# Substitutions in a nanobody against ClpS

The target is the bacterial ATP-dependent Clp protease adapter protein ClpS.

Target sequence: MYKVLMLNDDYTPMDFVVHILLKYFQKSEDEAVQIMLNVHQTGVGICGVYSFEIAETKVMQVIDDAKRNEHPLQCTLEKE

Starting nanobody, numbered sequentially along the chain: QVQLVESGGGLVQAEGSLRLSCLVSGDTRNALIMGWYRQAPGKQREFVARILNYEPPKYADSVRGRFTISKDNSKKTLYLQMGSLQPEDTAVYYCRLRMVITYWGQGTQVTVSS

In silico complex, binder last:
């Protein structure tokens, strides 16, 4: 199983981070805000845990959405 | 501090229309989600509509096709255009702003008569 990680940066808006968590990771509003705060406060947030193939797809979806909206948001995966 | 003030409620006949406004004051640079909720007498507050910058608006099934949420950032105002109103739409309508915490307006009464 792989963790999908979101990395903090100084440019991606907080509402975009919340949007990503709601859209691709099926988080509740409260969970999305909490993960967004974790990313801001600690530099990294766990978006979810998936099989390798699903985690890879999620990372690609996030990066594509961020690029379309011209945000530098970084997303990666790490073996649990 | 952030404050939300609803207006535009009132008494309207069934099949009528109303437009609710929510004026937002204070520092809203960290606003995440805006929306409308309602509470009928004796019921729990329920979701009506929400808007985010990166998604199309979402609506409760009971209002889809009849209500339209929108915002005007220059006027710092959230709107709810309500059409084809029915007596079941009678409620106090609340504006909601989600930042790190949630802010609510005082509510505006909408009464739909037969």
């Amino acid at each position: 199983m792989y963790k999908v990680l979101m990395l903090n940066d100084d440019y991606t808006p907080m509402d975009f981070v919340v949007h990503i968590l709601l859209k691709y990771f099926q988080k509740s509003e409260d969970e999305a805000v909490q993960i967004m705060l974790n990313v801001h406060q600690t530099g990294v947030g766990i978006c979810g845990v998936y099989s390798f193939e699903i985690a890879e797809t999620k990372v690609m979806q996030v990066i594509d959405d961020a690029k379309r909206n011209e945000h530098p948001l970084q997303c990666t995966l790490e073996k649990e | 501090q952030v404050q939300l003030v609803e207006s535009g409620g009132g008494l309207v006949q069934a099949e009528g229309s109303l437009r609710l406004s929510c004026l937002v004051s204070g520092d809203t640079r960290n606003a995440l989600i805006m929306g409308w909720y309602r509470q009928a007498p004796g019921k729990q507050r329920e979701f009506v509509a929400r808007i985010l910058n990166y998604e199309p608006p979402k609506y409760a099934d009971s209002v889809r096709g009849r209500f339209t949420i929108s915002k005007d950032n220059s006027k710092k105002t959230l709107y709810l255009q309500m059409g084809s109103l029915q007596p079941e739409d009678t409620a106090v309508y609340y504006c909601r702003l989600r930042m790190v915490i949630t802010y609510w307006g005082q509510g505006t009464q909408v009464t739909v008569s037969s």

All structures and binding outcomes here are computed estimates, and none has been measured.

## Design 1: I33Y/R50H/E55Q/R96K

I33Y/R50H/E55Q/R96K is predicted to weaken affinity relative to the starting design, our first incumbent. In the binder's CDR1, Y33 keeps isoleucine's packing against target E29 and adds a hydrogen bond. In CDR2, H50 also hydrogen-bonds to E29, which arginine only grazed, while Q55 retains glutamate's contacts with target H19 and adds a bond to its backbone. In CDR3, K96 preserves the salt bridge to E29, but the unchanged R98 loses its own. That loss may outweigh the gains, though no single substitution can be blamed.

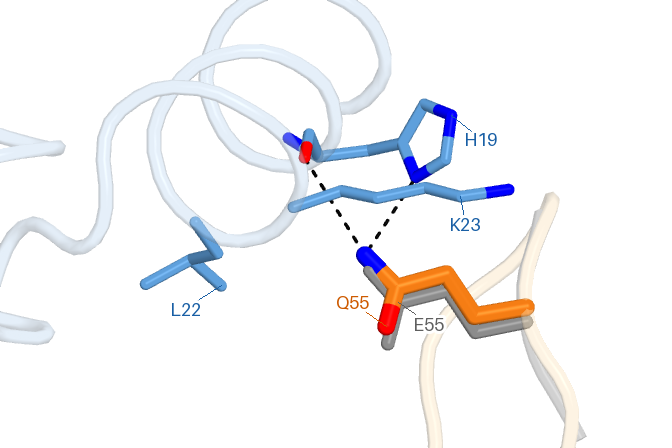
E55Q beside target H19, L22 and K23, with the old side chain gray, the new one orange and target residues blue. Dashes in these pictures mark polar contacts in a single prediction; only those that persist from model to model count as bonds in the text.

## Design 2: Y54R

The Y54R variant is predicted to engage the target far less strongly than the incumbent. Binder Y54, in CDR2, packs against target D15, F16, H19 and N69 and hydrogen-bonds to H71. Arginine yields no reliable bound structure, which suggests that a flexible, charged chain cannot replace the broad aromatic ring.

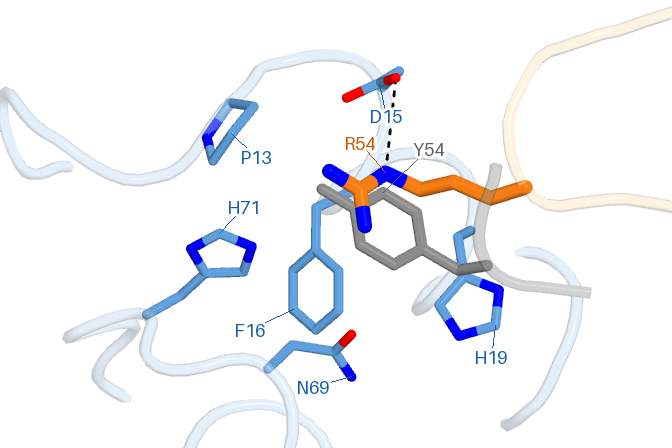
Y54R with target D15, F16, H19, N69 and H71.

## Design 3: R98K

Against the incumbent, R98K likely loses heavily on binding. Binder R98 forms salt bridges with target E29 and D30 and rests against V33. Lysine keeps the charge, yet the complex cannot be modelled with confidence. Arginine's wide guanidinium group is probably better able to span neighboring carboxylates.

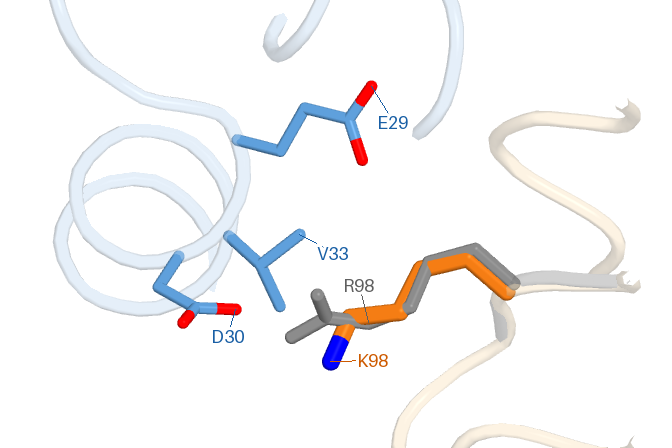
R98K with target E29, D30 and V33.

## Design 4: R96H

R96H sharply lowers predicted affinity. Binder R96 forms a salt bridge with target E29, which the shorter, mostly neutral histidine scarcely reaches. Binder R98 also loses its bridge to E29, and binder E55 its hydrogen bond to target H19. R96 may therefore help hold the wider interface in register.

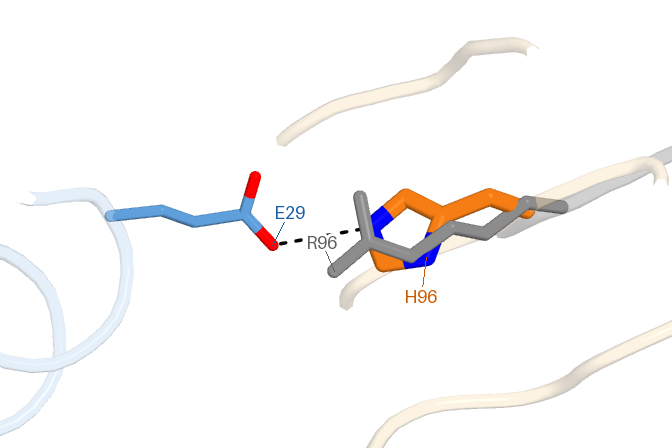
R96H with target E29.

## Design 5: Y54S

The Y54S variant is expected to bind much more weakly than the incumbent, and its placement on the target is uncertain. Serine retains a hydroxyl, but presumably can neither carry it out to target H71 nor cover F16 and H19 as tyrosine does.

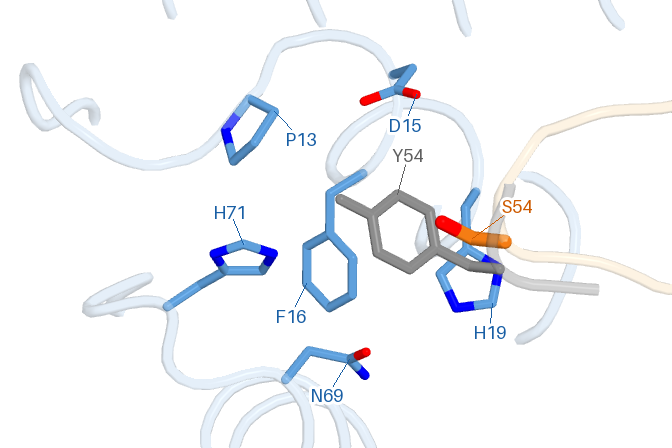
Y54S with target D15, F16, H19, N69 and H71.

## Design 6: R98H

R98H likely falls far behind the incumbent on binding. No dependable binding mode emerges, so its contacts cannot be read. Histidine plausibly lacks both the reach and the steady charge with which binder R98 engages target E29 and D30.

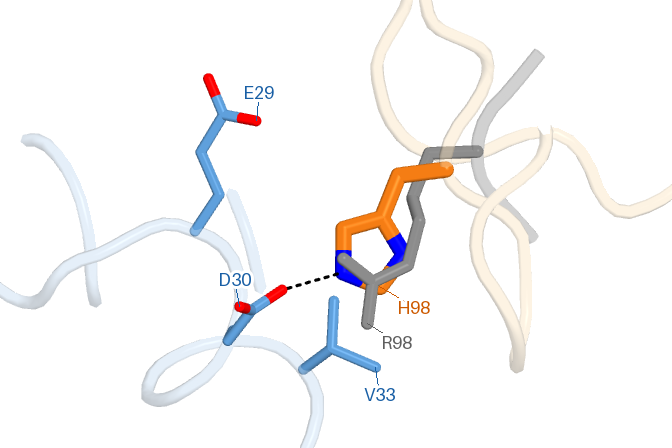
R98H with target E29, D30 and V33.

## Design 7: R50S/Y54N/R96S/R98T

R50S/Y54N/R96S/R98T is predicted to weaken affinity greatly, and the model cannot settle on a complex. Binder R50 only brushes target L22 and E29, but the other substitutions remove the ring at 54 and the CDR3 salt bridges to E29 and D30. Small polar residues probably replace too little of this, although their separate effects are unresolved.

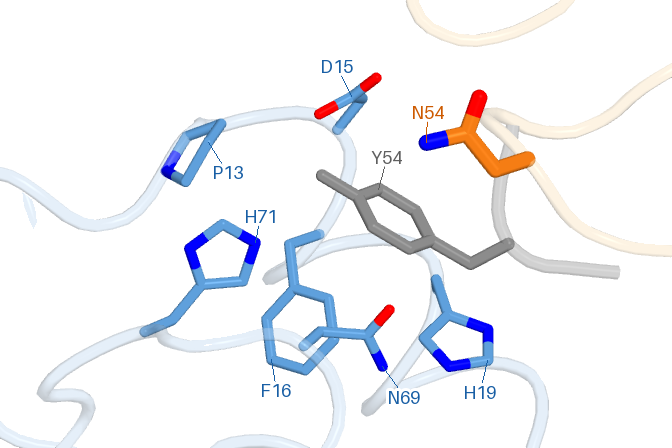
Y54N, with the variant laid onto the earlier design's pose, near target D15, F16, H19, N69 and H71.

## Design 8: Y54D

The Y54D variant is computed to engage the target far more weakly than the incumbent, again without a trustworthy bound structure. Aspartate gives up the ring that packs on target F16 and H19, and its negative charge may also repel target D15.

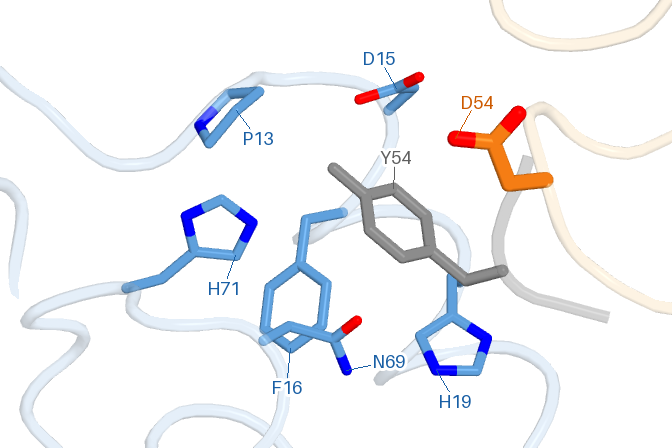
Y54D, with the variant laid onto the earlier design's pose, near target D15, F16, H19, N69 and H71.

## Design 9: I33M

Against the incumbent, I33M likely wins on binding. Both isoleucine and methionine pack against target E29 from CDR1, so the contacts do not explain the gain. An unbranched, flexible side chain may simply fit more comfortably. The I33M design becomes the incumbent.

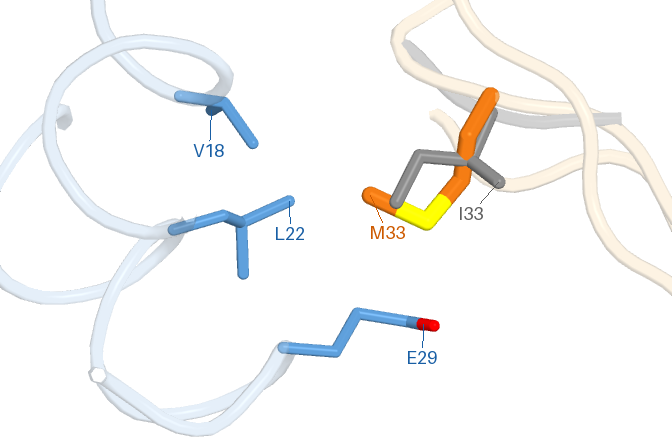
I33M with target V18, L22 and E29.

## Design 10: R98K

R98K, now combined with M33, markedly reduces predicted affinity. This time the contacts can be read: binder K98 keeps the salt bridge to target D30 but loses arginine's bridge to E29 and its packing on V33. Positive charge alone appears insufficient at this position.

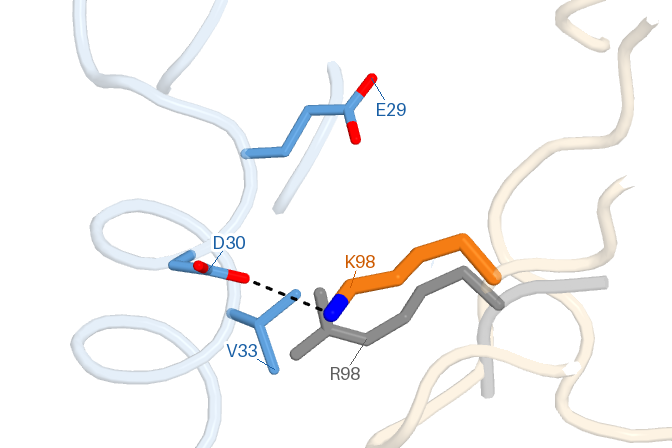
R98K with target E29, D30 and V33.

## Design 11: Y54I

The Y54I variant is predicted to bind far less strongly than the incumbent. Isoleucine still packs against target F16 and H19, but gives up D15, N69 and the hydrogen bond to H71. Hydrophobic bulk seems to do only part of tyrosine's job.

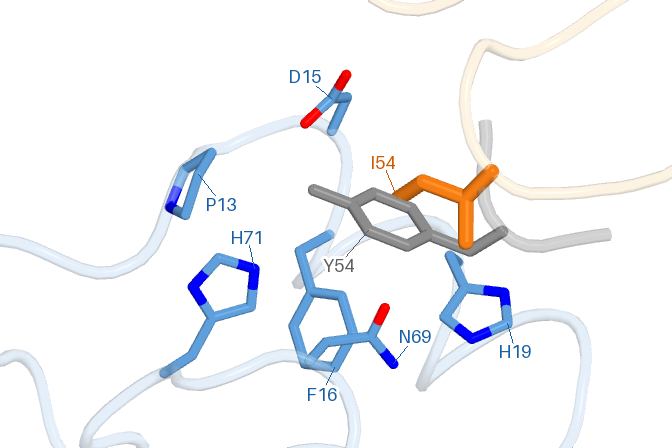
Y54I with target D15, F16, H19, N69 and H71.

## Design 12: L32M

L32M likely loses to the incumbent on binding. Binder L32, in CDR1, packs on target M14, D15 and V18, and methionine trades V18 for M36. Meanwhile, binder E55 exchanges its hydrogen bond to target H19 for packing and a salt bridge with K23. The new salt bridge apparently fails to compensate for what is lost at V18 and H19.

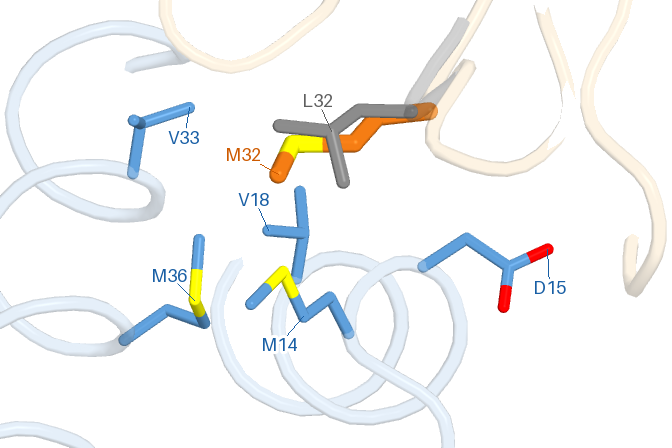
L32M with target M14, D15, V18, V33 and M36.

## Design 13: E55Q

E55Q improves predicted affinity. Like glutamate, binder Q55 packs against and hydrogen-bonds to target H19, but it also bonds to that residue's backbone. An amide can donate a hydrogen bond where a carboxylate cannot, which plausibly explains the gain. The same substitution appeared in Design 1, showing that an unfavorable combination can contain a useful change. The incumbent now carries I33M/E55Q.

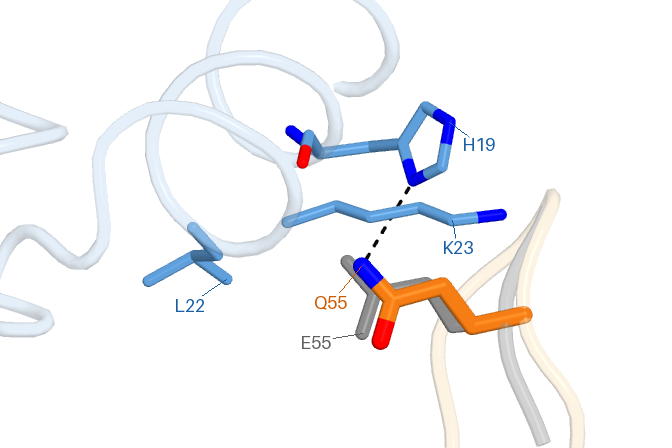
E55Q with target H19, L22 and K23.

## Design 14: L32F/L52Y/N53I/Y54K

The L32F/L52Y/N53I/Y54K variant is expected to bind much less strongly than the incumbent, and no convincing complex is found. Larger rings replace binder L32, which lies against target M14, D15, V18 and M36, and binder L52, which packs on H19 from CDR2. Isoleucine lacks the amide with which binder N53 can hydrogen-bond to target D15, and lysine displaces the tyrosine. Losing Y54 could suffice, so the other substitutions cannot be judged individually.

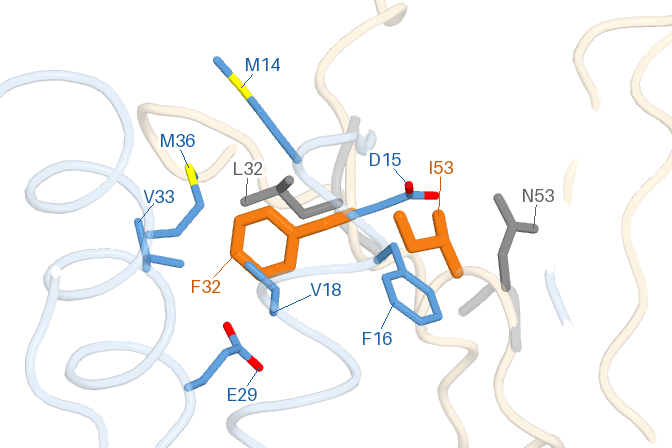
L32F and N53I, with the variant laid onto the earlier design's pose, near target M14, D15, F16, V18, V33 and M36.

## Design 15: N30G

Against the incumbent, N30G likely comes close to a tie on binding. Asparagine and glycine at this CDR1 position both make only glancing contact with target M14, so the side chain seems to contribute little. The incumbent stays.

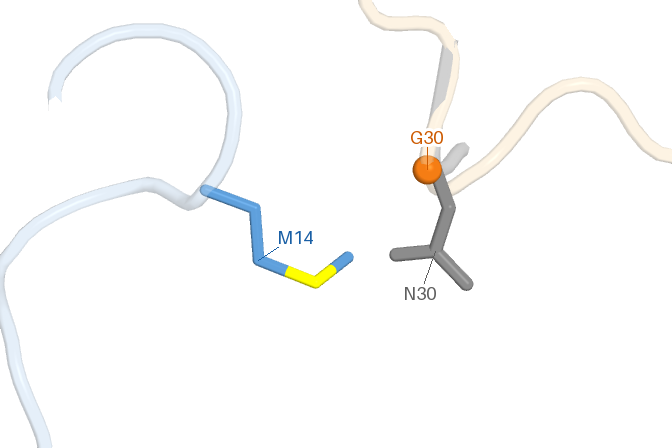
N30G with target M14.

## Design 16: R29S/N30G/L52M/T102V

R29S/N30G/L52M/T102V is predicted to strengthen binding. Binder positions 29 in CDR1 and 102 in CDR3 make no lasting target contact before or after, and position 30 loses its faint touch on M14. Binder M52 keeps leucine's packing on target H19 and extends it to L22, while binder R98 gains packing against E29. This added packing is a plausible cause, but no design tests L52M alone. All four substitutions are carried forward.

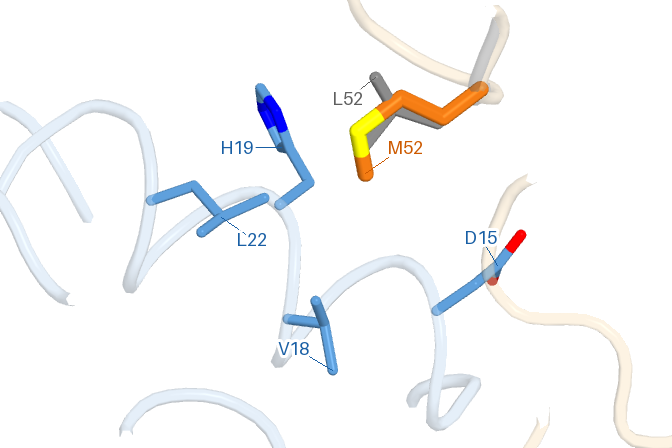
L52M with target D15, V18, H19 and L22.

## The design with R29S/N30G/I33M/L52M/E55Q/T102V

Design 16 is the best overall. Its interface is confidently modelled, and its predicted binding is far better than that of the starting nanobody.

Final sequence: QVQLVESGGGLVQAEGSLRLSCLVSGDTSGALMMGWYRQAPGKQREFVARIMNYQPPKYADSVRGRFTISKDNSKKTLYLQMGSLQPEDTAVYYCRLRMVIVYWGQGTQVTVSS

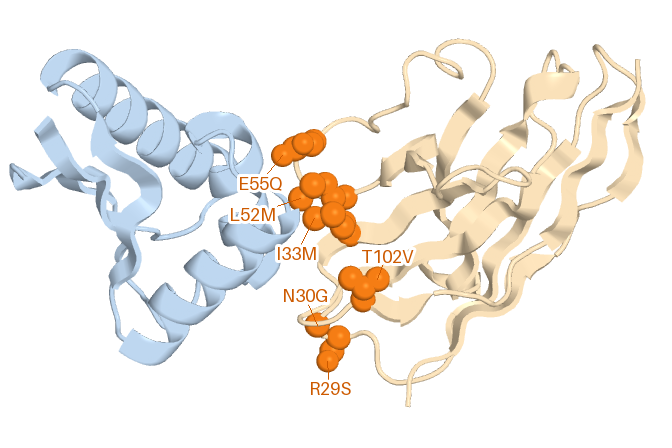
The whole final complex, with the target pale blue, the binder pale orange and side chains that differ from the start as orange spheres.

## What ClpS wants from a binder

The predictions favor tyrosine at binder position 54, where its ring covers target D15, F16, H19 and N69 and its hydroxyl can reach H71. They also favor arginines at 96 and 98, facing the acidic patch of target E29 and D30. Every design that replaces any of these residues is predicted to bind more weakly, even when lysine preserves the charge at 98.

Around these anchors, the models prefer leucine at binder position 32 against target M14, D15 and V18, methionine at 33 against E29, and glutamine at 55 for hydrogen bonding to H19. Methionine at 52, reaching target L22, is supported only in combination. Binder N53 bonds to target D15 and binder V100 packs on L37, but neither is tested alone.

The predictions argue against small, charged or aliphatic replacements for Y54, against shortening the CDR3 arginines, and against new polar contacts that come at the cost of existing ones to target E29 or H19.